# Mutations in an antibody Fv directed at a VbhA antitoxin domain

A largely helical surface that mixes leucines with charges of both signs poses a double problem: a binder has to cover the nonpolar side chains without burying their charged neighbours unpaired. The site examined here, on the antitoxin VbhA domain-containing protein from Neomicrococcus, was of this kind, and the binder was an antibody Fv. All structures and binding outcomes described here were computed rather than measured.

Target sequence: MTGDKFHPNIGSPVVEHTTSLEQALAMAEANEKQAKRLLDDAKKKFAAGDIPQSRLDELQRLYDTAVEDHIRTNRES

Starting design: VH: QVQLQQPGAELVMPGASVKLSCKASGYNLIFEAMHWVKQRPGEGLEWIGEIFLVFGETNDNQKFKGKATLTVDKSSSTAYMQLSSLTSEDSAVYYCARRTILDLRSPTMDYWGQGTSVTVSS VL: DIQMTQSPSSLSASLGGKVTITCKASQDISNYLAWYQHKPGKGPRLLIHYASKLQPGIPSRFSGSGSGRDYSFSISNLEPVDIATYYCLQGWGGFTFGAGTKLELK

Numbering ran sequentially along each chain, not by an antibody scheme. Binder residues are labelled heavy or light.

In the starting model, heavy I30, F31, I101 and L104 covered a helical face that included target L38, L59, L62 and A66. Heavy F52 and F55 lay against target E58 and T65, respectively, and light W92 met the target loop at I51 and P52. Salt bridges joined heavy E57 to target R61 and heavy R99 to target E58. In each round, a script mutated the best design so far, termed the template.

## Round 1: heavy E57S + heavy I101N + light W92Q

Heavy E57S + heavy I101N + light W92Q was flagged for a predicted loss of affinity. The replaced side chains had supplied, respectively, the salt bridge to target R61, cover for L59 and L62, and packing against I51 and P52. The variant could not be placed reliably. Smaller polar residues probably served these roles poorly, but their separate effects were unresolved, and the template was kept.

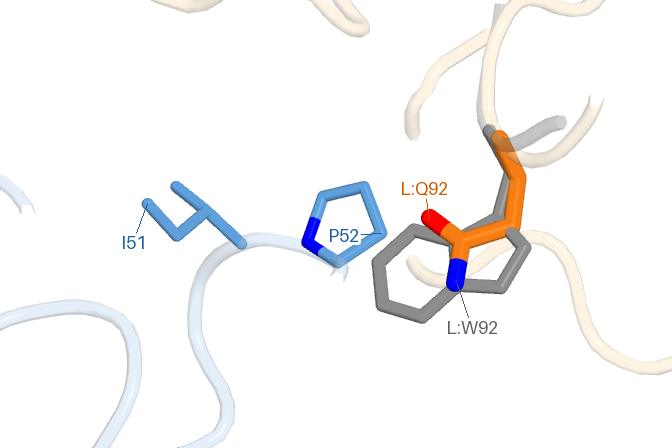
Light W92Q near target I51 and P52, with the variant laid onto the earlier design's pose (old side chain gray, new one orange, target residues blue). Throughout, dashed lines are the polar contacts of just the one model drawn; only those that persist from model to model count as bonds in the text.

## Round 2: heavy F52I + heavy R99K + heavy I101V

When heavy F52I + heavy R99K + heavy I101V was introduced, binding was predicted to be poorer. Heavy F52 and R99 had both engaged target E58, while heavy I101 had rested on target L59 and L62. Although charge and hydrophobic character were conserved, no dependable pose emerged, suggesting that shape or reach mattered somewhere in the set. It was discarded.

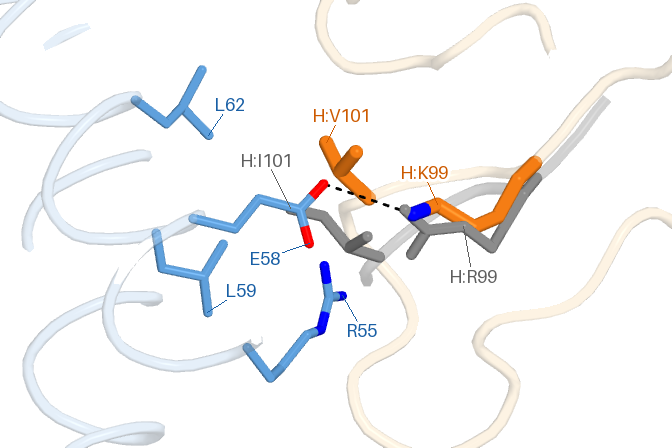
Heavy I101V and R99K with target R55, E58, L59 and L62.

## Round 3: heavy R105W

With heavy R105W, the binder ranked alongside the template in predicted binding. The arginine had only grazed target K45 and D50. Tryptophan packed against target K45, and light F95 gained contact with target R55. These additions brought no evident advantage, and the mutation was not retained.

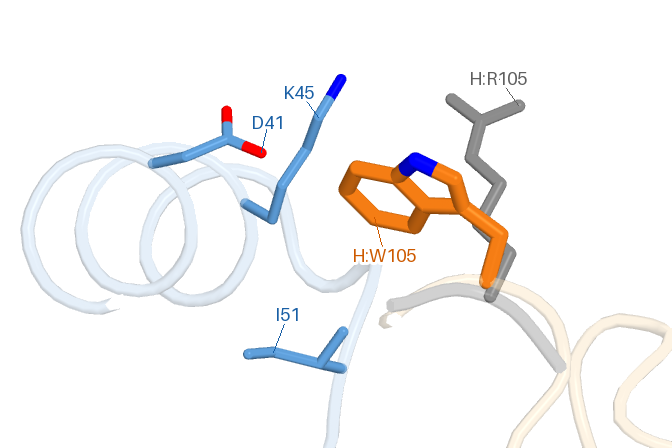
Heavy R105W with target D41, K45 and I51, the old binder laid onto the new pose.

## Round 4: light Y32F

Light Y32F was flagged for a predicted gain in affinity. The tyrosine had made only glancing contact with target D50, I51, P52 and R55, whereas phenylalanine settled against I51 and P52. Removing the hydroxyl plausibly let the ring approach this nonpolar part of the loop without the cost of desolvating a polar group. The variant became the template.

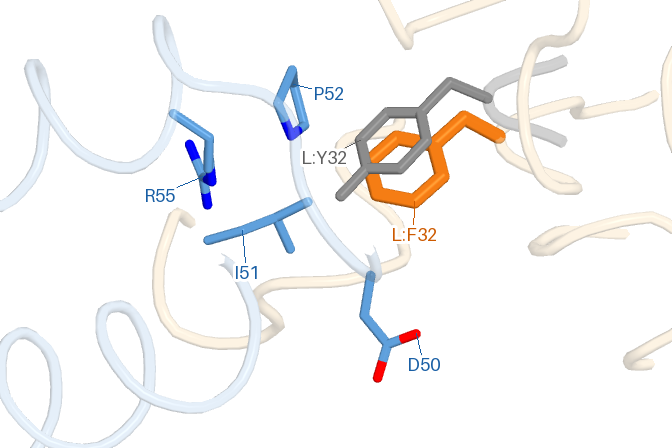
Light Y32F with target D50, I51, P52 and R55.

## Round 5: heavy A33F

Once heavy A33F was made, binding was expected to be poorer. Alanine had lacked a steady target contact. The new ring lay against target E58, while heavy F52 moved from that residue to target L62. Heavy F55 lost target L62, and heavy I101 lost its backbone hydrogen bond to target R55. In this background, the added bulk apparently cost its neighbours more than it contributed, and the template stood.

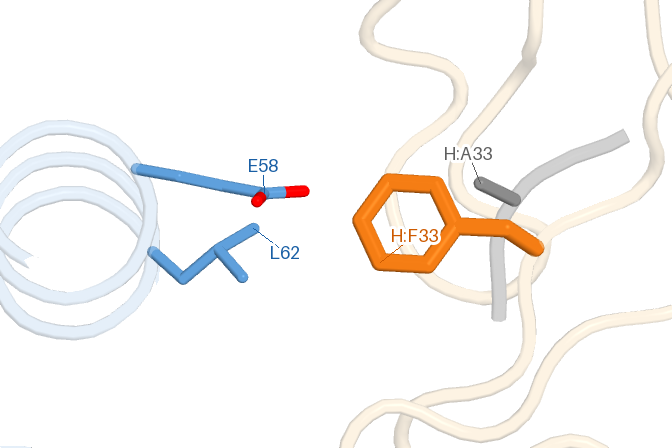
Heavy A33F with target E58 and L62.

## Round 6: heavy I30M

With heavy I30M, predicted binding was level with that of the template. Methionine kept the contact with target N31 and also reached A66, but heavy I101 no longer packed against target R55. The position seemed to accept either nonpolar side chain, and isoleucine was retained.

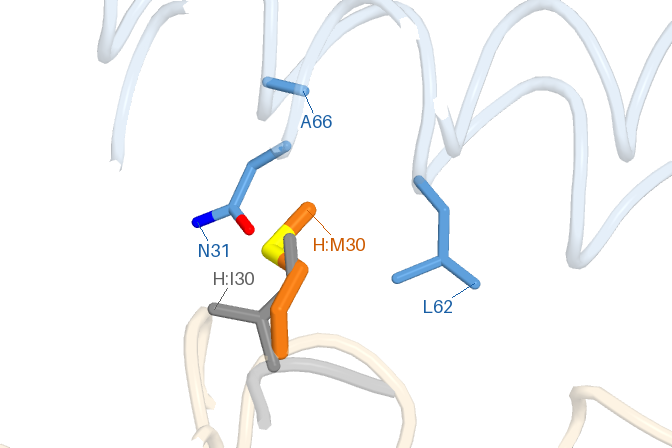
Heavy I30M with target N31, L62 and A66.

## Round 7: heavy I30T + heavy R99Y + heavy D103G

A large loss of predicted affinity was flagged for heavy I30T + heavy R99Y + heavy D103G. In the template, heavy I30 had touched target N31, heavy R99 had paired with target E58, and heavy D103 had brushed target R55. Removal of the salt bridge was a plausible cause, but without a reliable pose the mutations' effects could not be traced. None was kept.

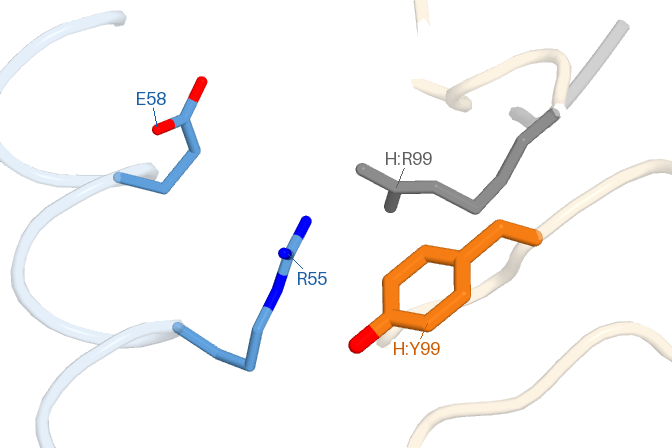
Heavy R99Y with target R55 and E58.

## Round 8: heavy N28R + heavy R99Y + heavy L104F

When heavy N28R + heavy R99Y + heavy L104F was made, modelled binding was poorer. Heavy position 28 had no steady contact before or after. Heavy Y99 hydrogen-bonded to target R55, relieving a like-charge approach but giving up the salt bridge to target E58, which gained a hydrogen bond from heavy N59. Heavy F104 kept the leucine's contacts and added target I51 and R55, including a backbone hydrogen bond to the latter.

Meanwhile, heavy F31 and F55 lost target L62, and heavy I101 lost its backbone bond to target R55. The new contacts apparently did not repay these losses, and the template was unchanged.

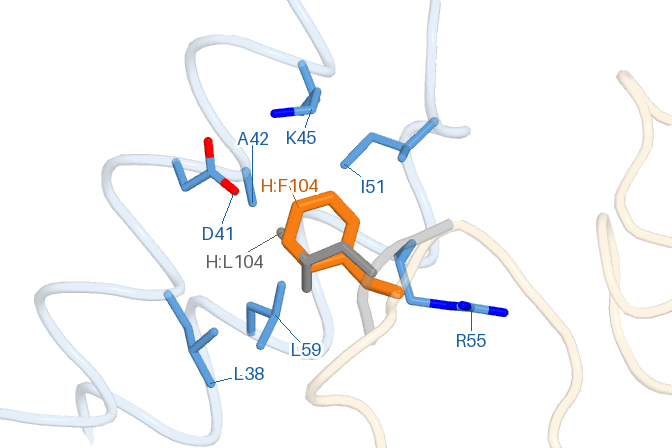
Heavy L104F with target L38, D41, A42, K45, I51, R55 and L59.

## Round 9: heavy F31Y + heavy F52Y + heavy R99I

With heavy F31Y + heavy F52Y + heavy R99I, the binder was predicted to rank far below the template. Heavy Y31 retained target Q34 and L38 but lost A35 and L62. Heavy Y52 hydrogen-bonded to target R55 and E58 and leaned on L62, while heavy I99 made no steady contact.

The pose shifted, and the salt bridges to target E58 and R61 were both gone. Heavy F55 also left target L62, and heavy I101 lost its backbone bond to target R55. Neutral hydrogen bonds seemed a poor exchange for the original arrangement, and the set was dropped.

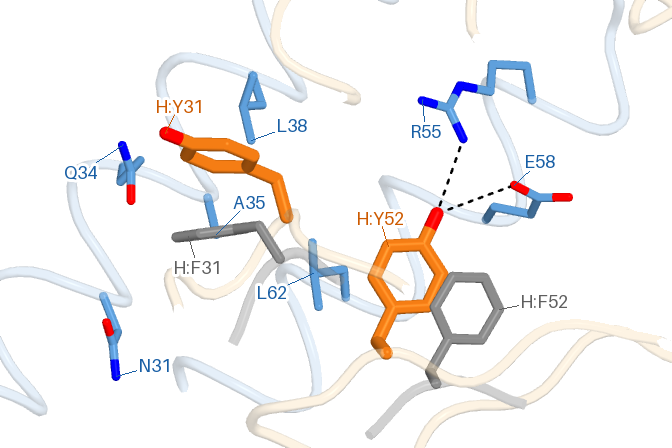
Heavy F31Y and F52Y with target Q34, A35, L38, R55, E58 and L62.

## Round 10: heavy I30V + heavy F31L + light W92N

Heavy I30V + heavy F31L + light W92N was flagged for lower computed affinity. Heavy V30 no longer reached target N31, and heavy L31 kept target Q34 but lost A35, L38 and L62. Light N92 hydrogen-bonded to target S54 instead of covering D50, I51 and P52. Neighbouring contacts rearranged, with light S30 reaching target P52, but the smaller side chains probably left too much nonpolar surface uncovered. The template was retained.

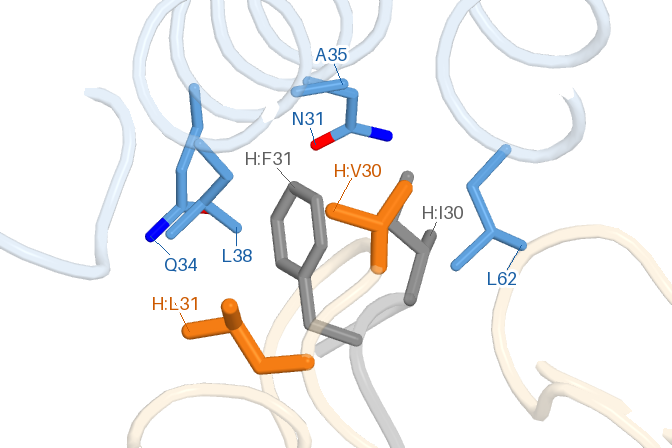
Heavy F31L and I30V with target N31, Q34, A35, L38 and L62.

## Round 11: light W92F

When light W92F was made alone, binding was predicted to weaken. Tryptophan had spanned target D50, I51 and P52, whereas phenylalanine reached only P52. Heavy P107 replaced heavy I101 in packing against target R55, and heavy R105 lost target K45. Aromatic character alone appeared insufficient, with the loop favoring the broader indole. Tryptophan stayed.

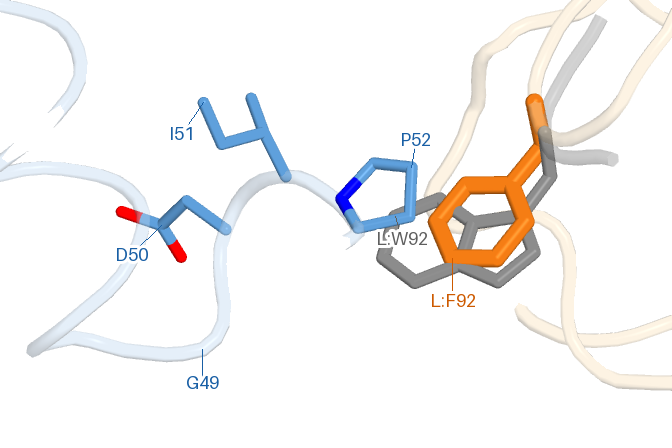
Light W92F with target G49, D50, I51 and P52.

## Round 12: heavy I101V

With heavy I101V, the binder was predicted to rank alongside the template. Isoleucine had contacted target R55, L59 and L62, while valine touched only L59, and heavy F55 also lost target L62. The backbone hydrogen bond to target R55 passed from heavy position 101 to heavy L104, which may have compensated. This tolerance suggested that heavy F52I or R99K had contributed to the loss in round 2, although the background differed. Valine was not adopted.

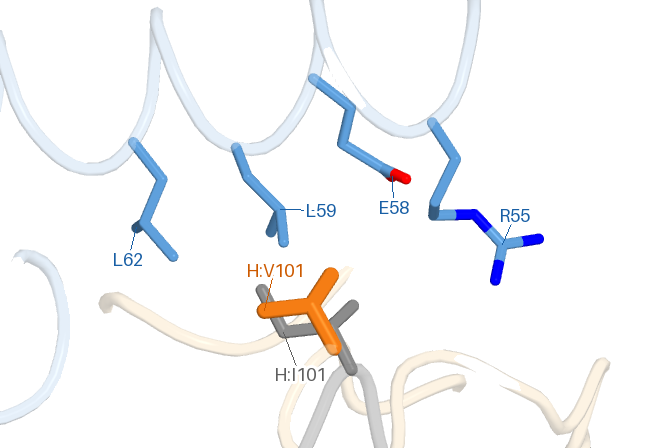
Heavy I101V with target R55, E58, L59 and L62.

## Round 13: heavy F55K + light G91S + light F95Y

A predicted affinity gain was flagged for heavy F55K + light G91S + light F95Y. Heavy F55 had rested on target L62 and T65. Lysine kept the T65 contact and formed a salt bridge with target E68, as suits a hydrocarbon stem ending in a positive charge. Neither light position had a steady contact before or after.

Elsewhere, heavy N28 reached target M27 and heavy I30 reached target A66, while heavy I101 stopped packing against target R55. The salt bridge offered the most direct explanation, but it was not tested alone. All three mutations entered the template.

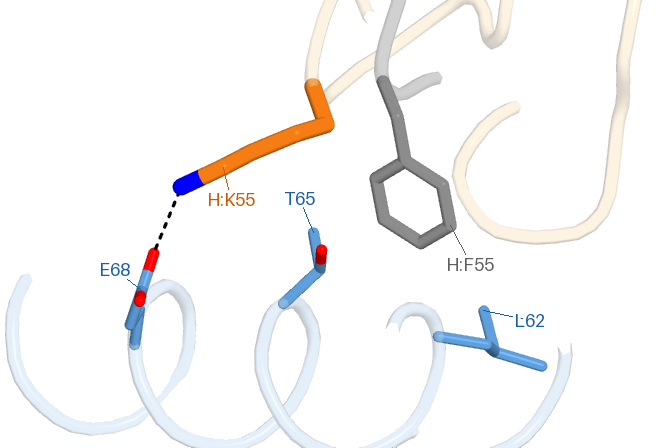
Heavy F55K with target L62, T65 and E68.

## Round 14: heavy F31I + heavy E50N + heavy F52V

After heavy F31I + heavy E50N + heavy F52V, binding was expected to be far poorer. Heavy F31 had covered target N31, Q34, L38 and L62, and heavy F52 had lain against target E58. Neutralizing heavy E50 could in principle have eased repulsion from that same glutamate, but losing both rings may have overwhelmed any benefit. No trustworthy pose was available to check this, and the set was discarded.

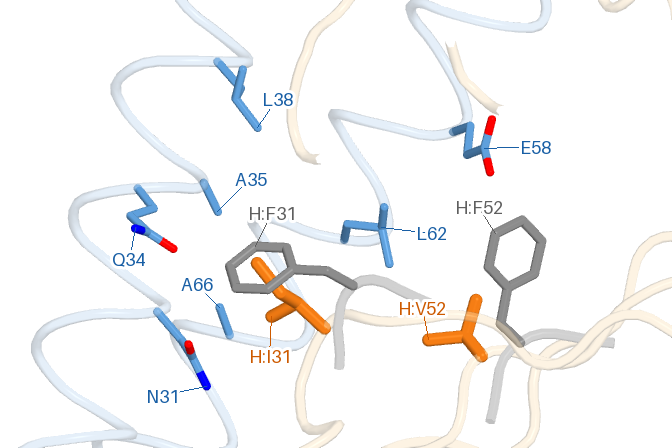
Heavy F31I and F52V with target N31, Q34, L38, E58 and L62.

## Round 15: heavy I30R + heavy E50D + heavy I101P

With heavy I30R + heavy E50D + heavy I101P, the binder fell far below the template in predicted binding. Heavy I30 had contacted target N31, T65 and A66, heavy E50 had sat near target E58, and heavy I101 had made a backbone hydrogen bond to target R55. Arginine put a charge at a packing position, aspartate preserved the like charge, and proline may have distorted CDR-H3. The variant's placement was too uncertain to separate these effects, and the template stood.

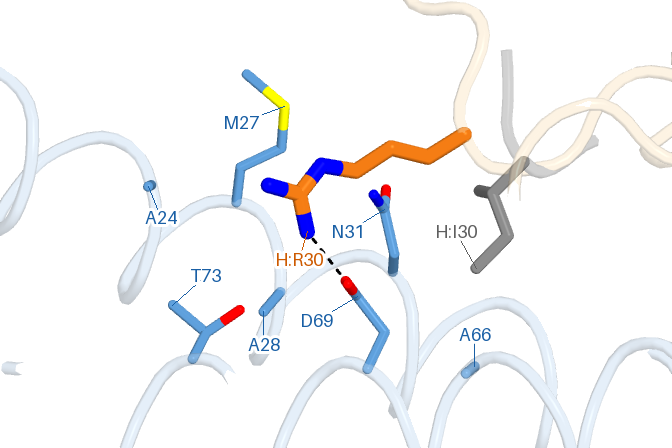
Heavy I30R with target residues including M27, N31, A66 and D69.

## Round 16: heavy A33F + heavy L102T + heavy P107T

Heavy A33F + heavy L102T + heavy P107T was flagged for higher predicted affinity. Heavy F33 packed against target E58 and heavy T107 against target R55, both from positions that had lacked steady contacts. Heavy T102 gave up target Q34 and only skimmed L38. Light S91 gained a backbone hydrogen bond to target R55, and heavy I30 reached target D69, while heavy N28 lost target M27 and heavy L104 lost target L59.

As in round 5, heavy F52 moved from target E58 to L62, so that exchange could not explain the opposite outcomes. The threonines or the round 13 mutations may have helped accommodate the ring, or the threonines may simply have outweighed its cost. All three mutations were carried forward.

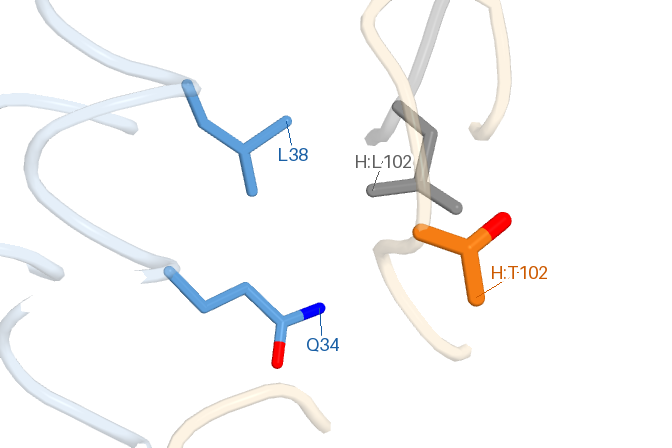
Heavy L102T with target Q34 and L38.

## The accumulated mutations

The best design came from round 16 and carried heavy A33F + F55K + L102T + P107T and light Y32F + G91S + F95Y. It was predicted to bind far better than the starting design, and its interface was modelled with confidence.

Final design: VH: QVQLQQPGAELVMPGASVKLSCKASGYNLIFEFMHWVKQRPGEGLEWIGEIFLVKGETNDNQKFKGKATLTVDKSSSTAYMQLSSLTSEDSAVYYCARRTITDLRSTTMDYWGQGTSVTVSS VL: DIQMTQSPSSLSASLGGKVTITCKASQDISNFLAWYQHKPGKGPRLLIHYASKLQPGIPSRFSGSGSGRDYSFSISNLEPVDIATYYCLQSWGGYTFGAGTKLELK

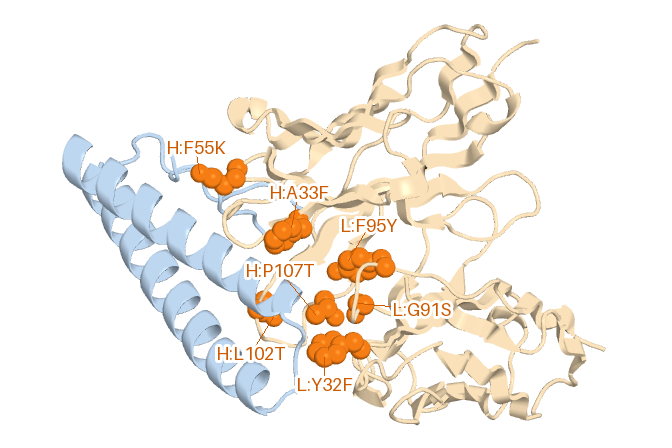
The whole final complex, with the target pale blue, the binder pale orange and side chains that differ from the start as orange spheres.

## What the predictions favored at this site

On the target helices, the predictions favored nonpolar cover: phenylalanines at heavy 31 and 52 around target L62, and aliphatic residues at heavy 30, 101 and 104. Methionine at heavy 30 and valine at heavy 101 were tolerated. Single mutations gave the clearest evidence at the target loop around I51 and P52, where light 92 favored tryptophan over phenylalanine and light 32 favored phenylalanine over tyrosine.

Around this packing, the favored design paired heavy R99, E57 and K55 with target E58, R61 and E68, respectively. It met target R55 with neutral partners, through packing by heavy T107 and hydrogen bonds from light Y95 and the light S91 backbone.

The predictions disfavored every set that replaced heavy R99, F31 or F52, or put asparagine or proline at heavy 101, although none of these changes was isolated. Phenylalanine at heavy 33 was favored only in combination. Extra contacts were best avoided when they came at the expense of an existing salt bridge.